Mutational analysis of a nanobody designed against ExoI

The target was the succinoglycan biosynthesis protein ExoI, from bacteria of the Sinorhizobium/Ensifer group. Its site consisted mainly of loops and adjoining strands, where aromatic and aliphatic side chains lay among acidic ones. All structures and binding outcomes described here came from computation, and none was measured.

Target sequence: MRIAMAVLTCLVLPHGATAAEPVVGTASVIDGDTIEIGGQRIQLNGVDAPEKWHVCLDESGADYRCGAESASALAAFLSASRPTRCEFVGRDRHGRPKGTCFRADGMDVNRWLVETGNAVDRETHGNGLYASAQEIARSAGAGIWRGQIDSGSR

Starting nanobody (VHH) sequence: QVQLVESGGGLVQAGGSLRLSCAASGFTSSIDAVYWYRQAPGKEREWVAAINAGTGSPRYADSVKGRFTISRDNAKNTVYLQMNSLKPEDTAVYYCNVDLEGGIPFENPYWGQGTQVTVSA

This is the structural model for those sequences.
């Protein structure tokens, strides 16, 4: 009496969690938290940059165009390591695509913006994706925070 | 409970003058700076003038320099924008806004309804 033992191999199928394809290319900067690649405008997820027309205080208490400065810093940062790769993470309530973007060298663009004080964490009350990056920028007086450090410390 | 209230707008002929007021109340943090912005129909909002609350130093956009004067009355917690030699291109809704000590520098939710300035040719 021969009992054939069938070995049942349980195949674990990979999770099919493919969202929209990444967008890769040379980015042009629309403003401090919006870029365009191949005709597609992408909101940088989880961050909020000053509007181009916004002014802030510098460390001497003088005004400067912080929105224009943030956009300029983003453009310089992206141009230093091409191409830019954006992974879609959803759409805002107006249907605009949101992304997490990286330089060719692997640097996280969204985090860099906040960590250098060119944008803030969109959840400004401490529960956002970039809360720790924001605290680094704030305590260093980086970018838009440079007027706060001098005003508050005096 | 925090409020910013703009007033003093109106209709004026080119070459005329207006004085706008920004009254602030209900703030628990110190105000670091006060700004005036304006927005014409179909245009982006633009910065006009600022005053540092600590030093009293005023700053102006190039388009208004020499014609507008920002000042404050510490006793009334009010900031003024004296607008002289008005031009039709100064026609806009004028808004004030503040930076608060310890706040996020450009993230200030406190905007009033604004005050309309209309300059006729």

Residues are numbered sequentially along each chain, not by an antibody scheme. Initially, the nanobody's framework residues Y37 and R45 lay against target W53, and W47 against target V55 and D63. In CDR1, A33 met target L57 and Y35 met V55, while R59 in CDR2 touched D63. In CDR3, I104, P105 and F106 covered a largely nonpolar target patch that included V120, I144 and W145, and E107 sat near the like charge of target D48. Each round mutated the best design so far, called the template, and was judged against it.

In round 1, P105->M in CDR3 made predicted binding much weaker. The proline had rested against target I144, W145 and Q148, whereas the variant could not be placed reliably. Proline restricts the backbone, so its replacement may have cost both loop shape and a compact fit.

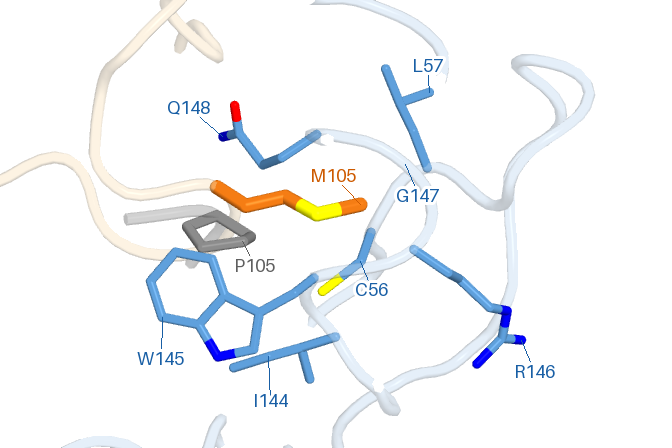
P105->M overlaid on the earlier pose near target I144, W145 and Q148, with the old side chain gray, the new one orange and target residues blue. In every panel, a dashed line is a polar contact in that particular model; a bond that most other predictions lack is treated as absent in the text.

Round 2 tested P105->G, and computed binding went down. Again no dependable pose emerged. Glycine offers neither the ring that met the target nor its rigidity, and the two results suggested that size alone was not the issue.

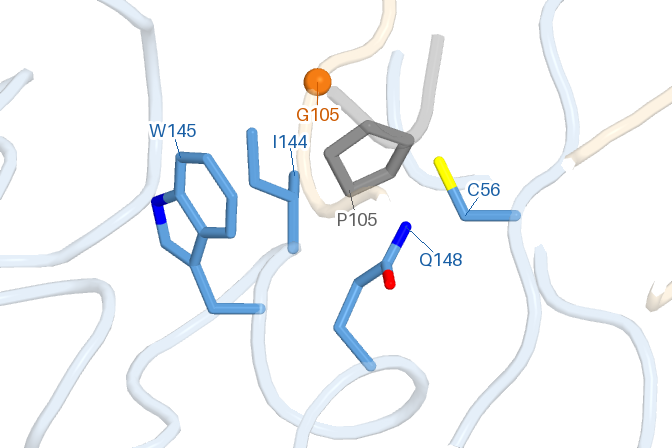
P105->G overlaid on the earlier pose, with target C56, I144, W145 and Q148.

With G103->Y/F106->H in round 3, predicted binding was greatly reduced. In the template's CDR3, the G103 backbone had hydrogen-bonded to target Q148, and F106 had nestled among target D48, A49, P50, H54, V120 and I144. The variant's placement was uncertain. Either added bulk at 103 or a more polar ring at 106 could have been responsible.

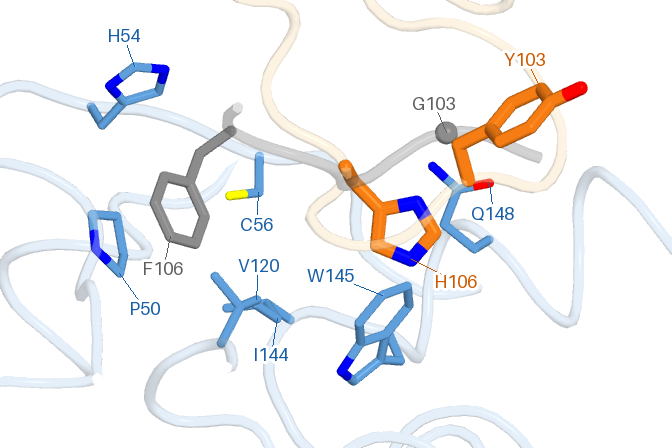
G103->Y/F106->H overlaid on the earlier pose near target P50, H54, V120 and Q148.

Round 4 introduced R59->N in CDR2, and computed binding fell sharply. Arginine had lain against target D63, and a short, neutral amide probably complemented that carboxylate poorly, although no reliable pose was available to show this.

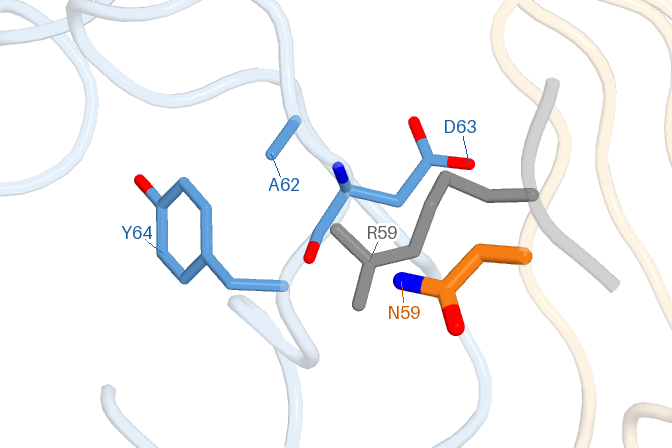
R59->N beside target A62, D63 and Y64.

In round 5, D32->R in CDR1 made predicted binding stronger. Aspartate had only grazed target L57, Q148 and S151. Arginine lay against L57 and Q148 and hydrogen-bonded to the backbone of G147, so its longer reach and donor groups plausibly explained the gain. This variant became the template.

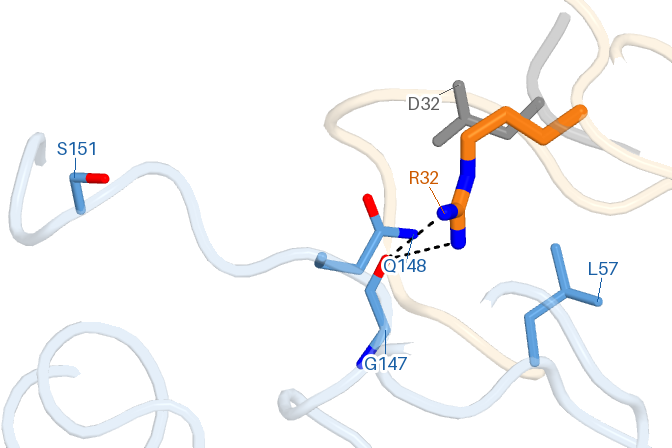
D32->R with target L57, G147, Q148 and S151.

Round 6 repeated P105->M on the new template, and predicted binding was reduced. Methionine held no consistent contact where proline had met target I144, W145 and Q148, supporting the idea that the compact ring suited this surface.

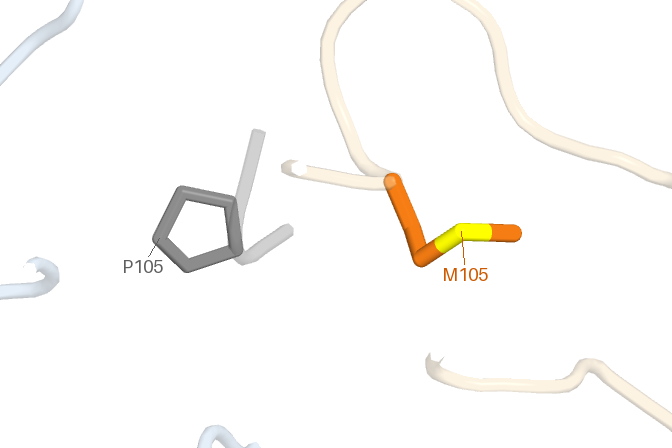
P105->M, with the old binder overlaid on the new pose and no target residue near enough to draw.

Round 7 made the CDR1 mutation A33->M, and computed binding went down. Both side chains touched target L57, so the larger one found no new partner, but the contacts did not explain the loss.

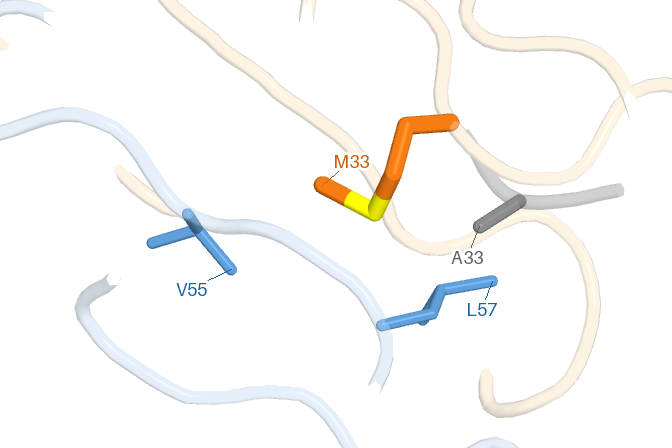
A33->M beside target V55 and L57.

The pair R59->L/D99->F gave weaker predicted binding in round 8. Leucine still touched target D63 but lost the salt bridge that arginine made in this template. In CDR3, D99 had only brushed target L57 and Q148, whereas phenylalanine lay against both, as well as C56 and G147. The lost charge pair may have outweighed this added contact, although neither mutation was tested alone.

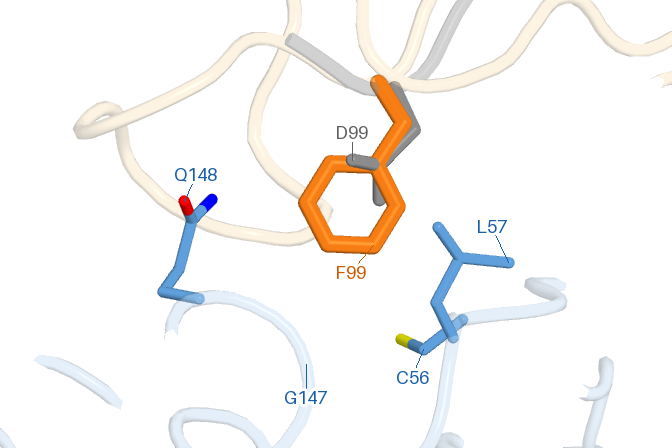
D99->F among target C56, L57, G147 and Q148.

In round 9, G102->Y in CDR3 reduced predicted binding. The glycine backbone's hydrogen bond to target Q148 disappeared, and both the tyrosine and nanobody E101 met target I149. Nanobody W47 also lost touch with target D63. The new contacts apparently did not repay these losses.

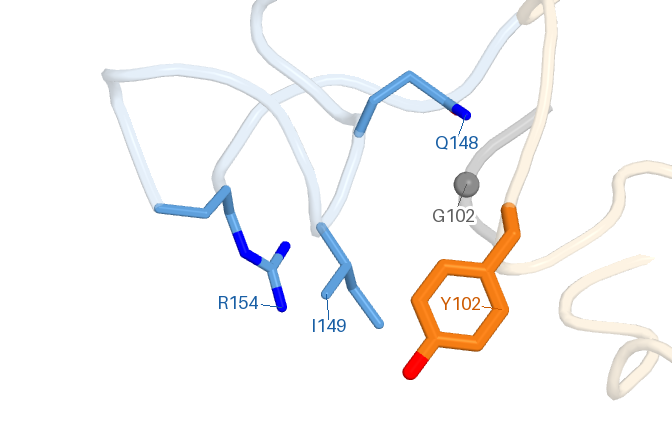
G102->Y with target Q148, I149 and R154.

Round 10 tried D99->P, and predicted binding was weaker. Aspartate's marginal contacts with target L57 and Q148 gave way to no lasting contact. Since little was lost directly, proline may have constrained the base of CDR3 unfavorably.

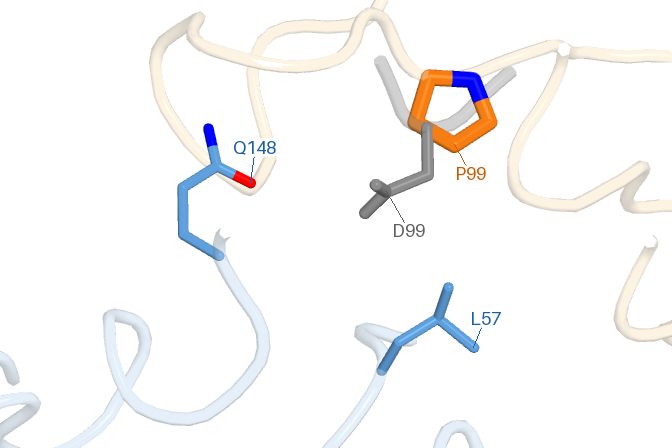
D99->P near target L57 and Q148.

With A33->Q in round 11, computed binding went up. Glutamine touched target L57, just as alanine and methionine had. Meanwhile, nanobody R32 lost its contact with L57 and its bond to G147, and nanobody N52 lost a hydrogen bond to the backbone of target G61. These changes did not account for the improvement. Q33 joined R32 in the template.

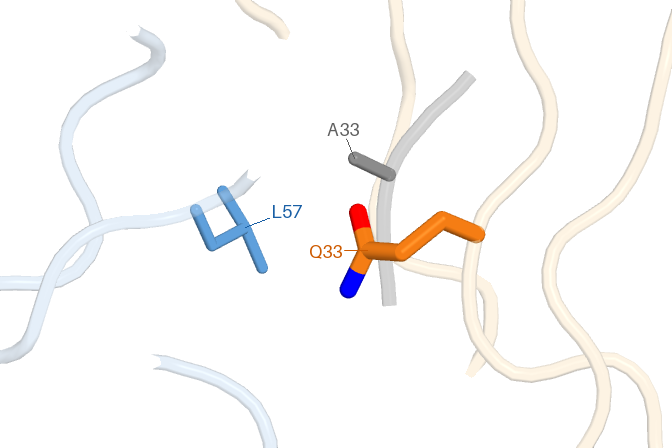
A33->Q beside target L57.

Round 12 combined R59->K/F106->E, and predicted binding was far weaker. Lysine scarcely reached target D63, forfeiting the salt bridge, while glutamate kept only faint contact with target D48, A49 and V120. The pose shifted, and nanobody W47 parted from D63. A carboxylate probably suited the largely nonpolar pocket beside D48 poorly, but its effect could not be separated from that of the lysine.

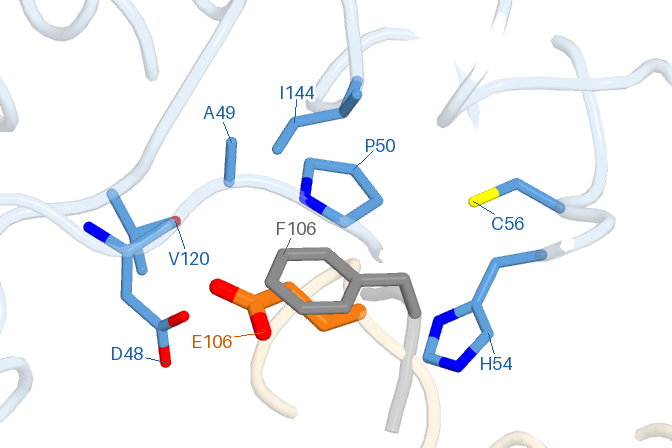
F106->E among target D48, A49, P50, H54, V120 and I144.

In round 13, D99->E/E107->R improved predicted binding. The longer acid at 99 turned a glancing contact with target Q148 into a hydrogen bond. E107 had no stable partner in the template, whereas arginine lay against target D48 and R122, formed a salt bridge with D48 and hydrogen-bonded to the backbones of D121 and R122. Nanobody I104 lost contact with target T124, as did P105 with I144. The new polar interactions probably outweighed these losses, though neither mutation could be credited alone. Both were carried forward.

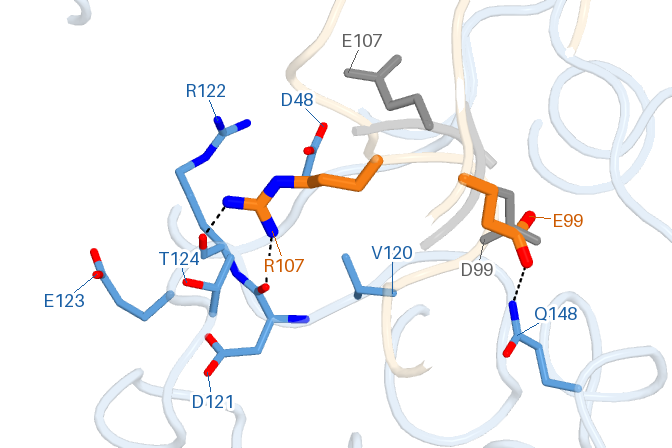
D99->E/E107->R with target D48, D121, R122 and Q148.

After I104->K in round 14, predicted binding was essentially unchanged. Lysine preserved isoleucine's contact with target V120, added W145 and hydrogen-bonded to the backbones of D121 and E123, while nanobody P105 regained target I144. The cost of removing water from a charged group may have offset these gains. The template kept I104.

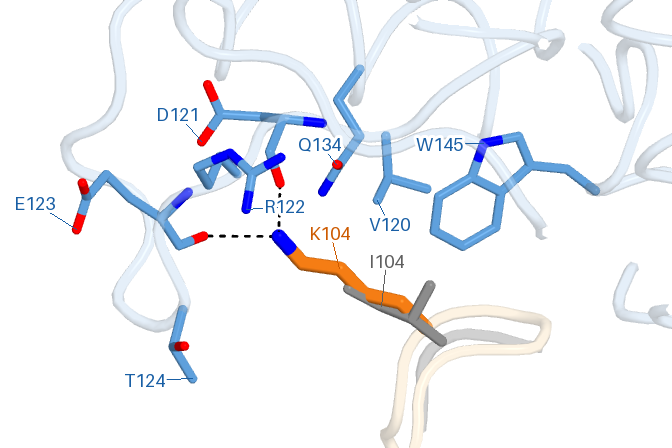
I104->K near target V120, D121, E123 and W145.

Round 15 placed P109->D in CDR3, and computed binding stayed about level. Neither residue engaged the target consistently, as would fit a position outside the interface. The mutation was not retained.

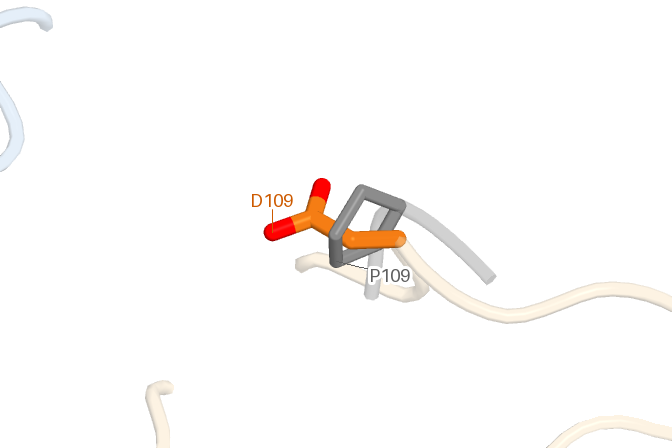
P109->D, with no target residue close enough to be shown.

In round 16, R32->L sent computed binding steeply down. Arginine had hydrogen-bonded to target Q148, which leucine merely skimmed. Nanobody Y35 lost its contact with target V55, Y37 its bond to the V55 backbone, and R45 its contact with W53. Nanobody W47 gained contact with W53, and the L100 and G102 backbones bonded to Q148, evidently without compensating. R32 may therefore have helped to seat the wider interface.

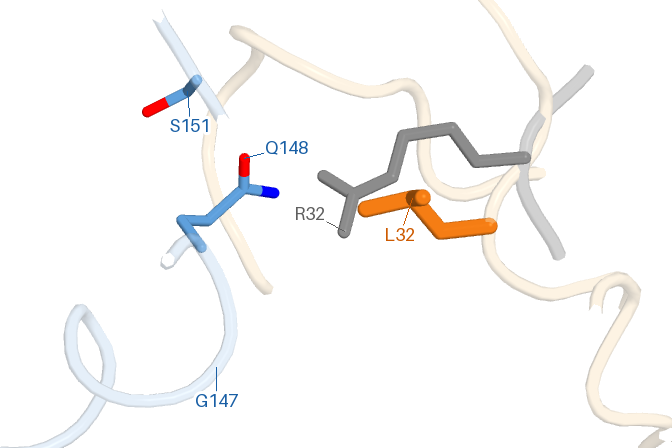
R32->L beside target G147, Q148 and S151.

The best design overall was the template from round 13, carrying D32->R/A33->Q/D99->E/E107->R. Its predicted binding was much stronger than that of the starting nanobody, and its interface was modelled with moderate confidence.

Final sequence: QVQLVESGGGLVQAGGSLRLSCAASGFTSSIRQVYWYRQAPGKEREWVAAINAGTGSPRYADSVKGRFTISRDNAKNTVYLQMNSLKPEDTAVYYCNVELEGGIPFRNPYWGQGTQVTVSA

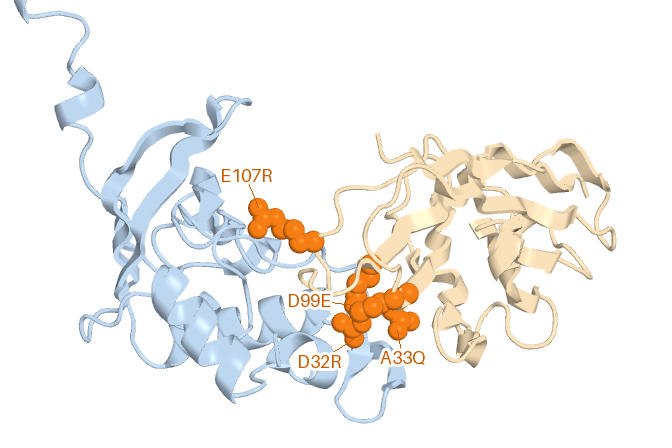
The final complex, with the target pale blue, the nanobody pale orange and side chains differing from the start shown as orange spheres.

Taken together, the predictions favored a nonpolar CDR3 core, with a compact proline at 105 against target W145 and Q148 and a phenylalanine at 106 in the pocket lined by P50, H54, V120 and I144, although F106 was only ever mutated alongside another residue. Around this core they favored long polar side chains: arginine at 59 for target D63, arginine at 32 for Q148, glutamine at 33 beside L57 and, as a pair, glutamate at 99 for Q148 and arginine at 107 for D48 and the nearby backbone. Nanobody Y35, Y37, R45, W47 and W111 covered target W53 and V55 but were never varied, while position 104 tolerated lysine and 109 tolerated aspartate.

The predictions disfavored replacing P105, putting shorter neutral residues in place of R32 or R59, and introducing methionine at 33, proline at 99 or tyrosine at 102. Polar or acidic residues at 106 also appeared best avoided. Added hydrophobic bulk did not raise computed binding where it was tried, and every retained mutation supplied a longer side chain capable of hydrogen bonding.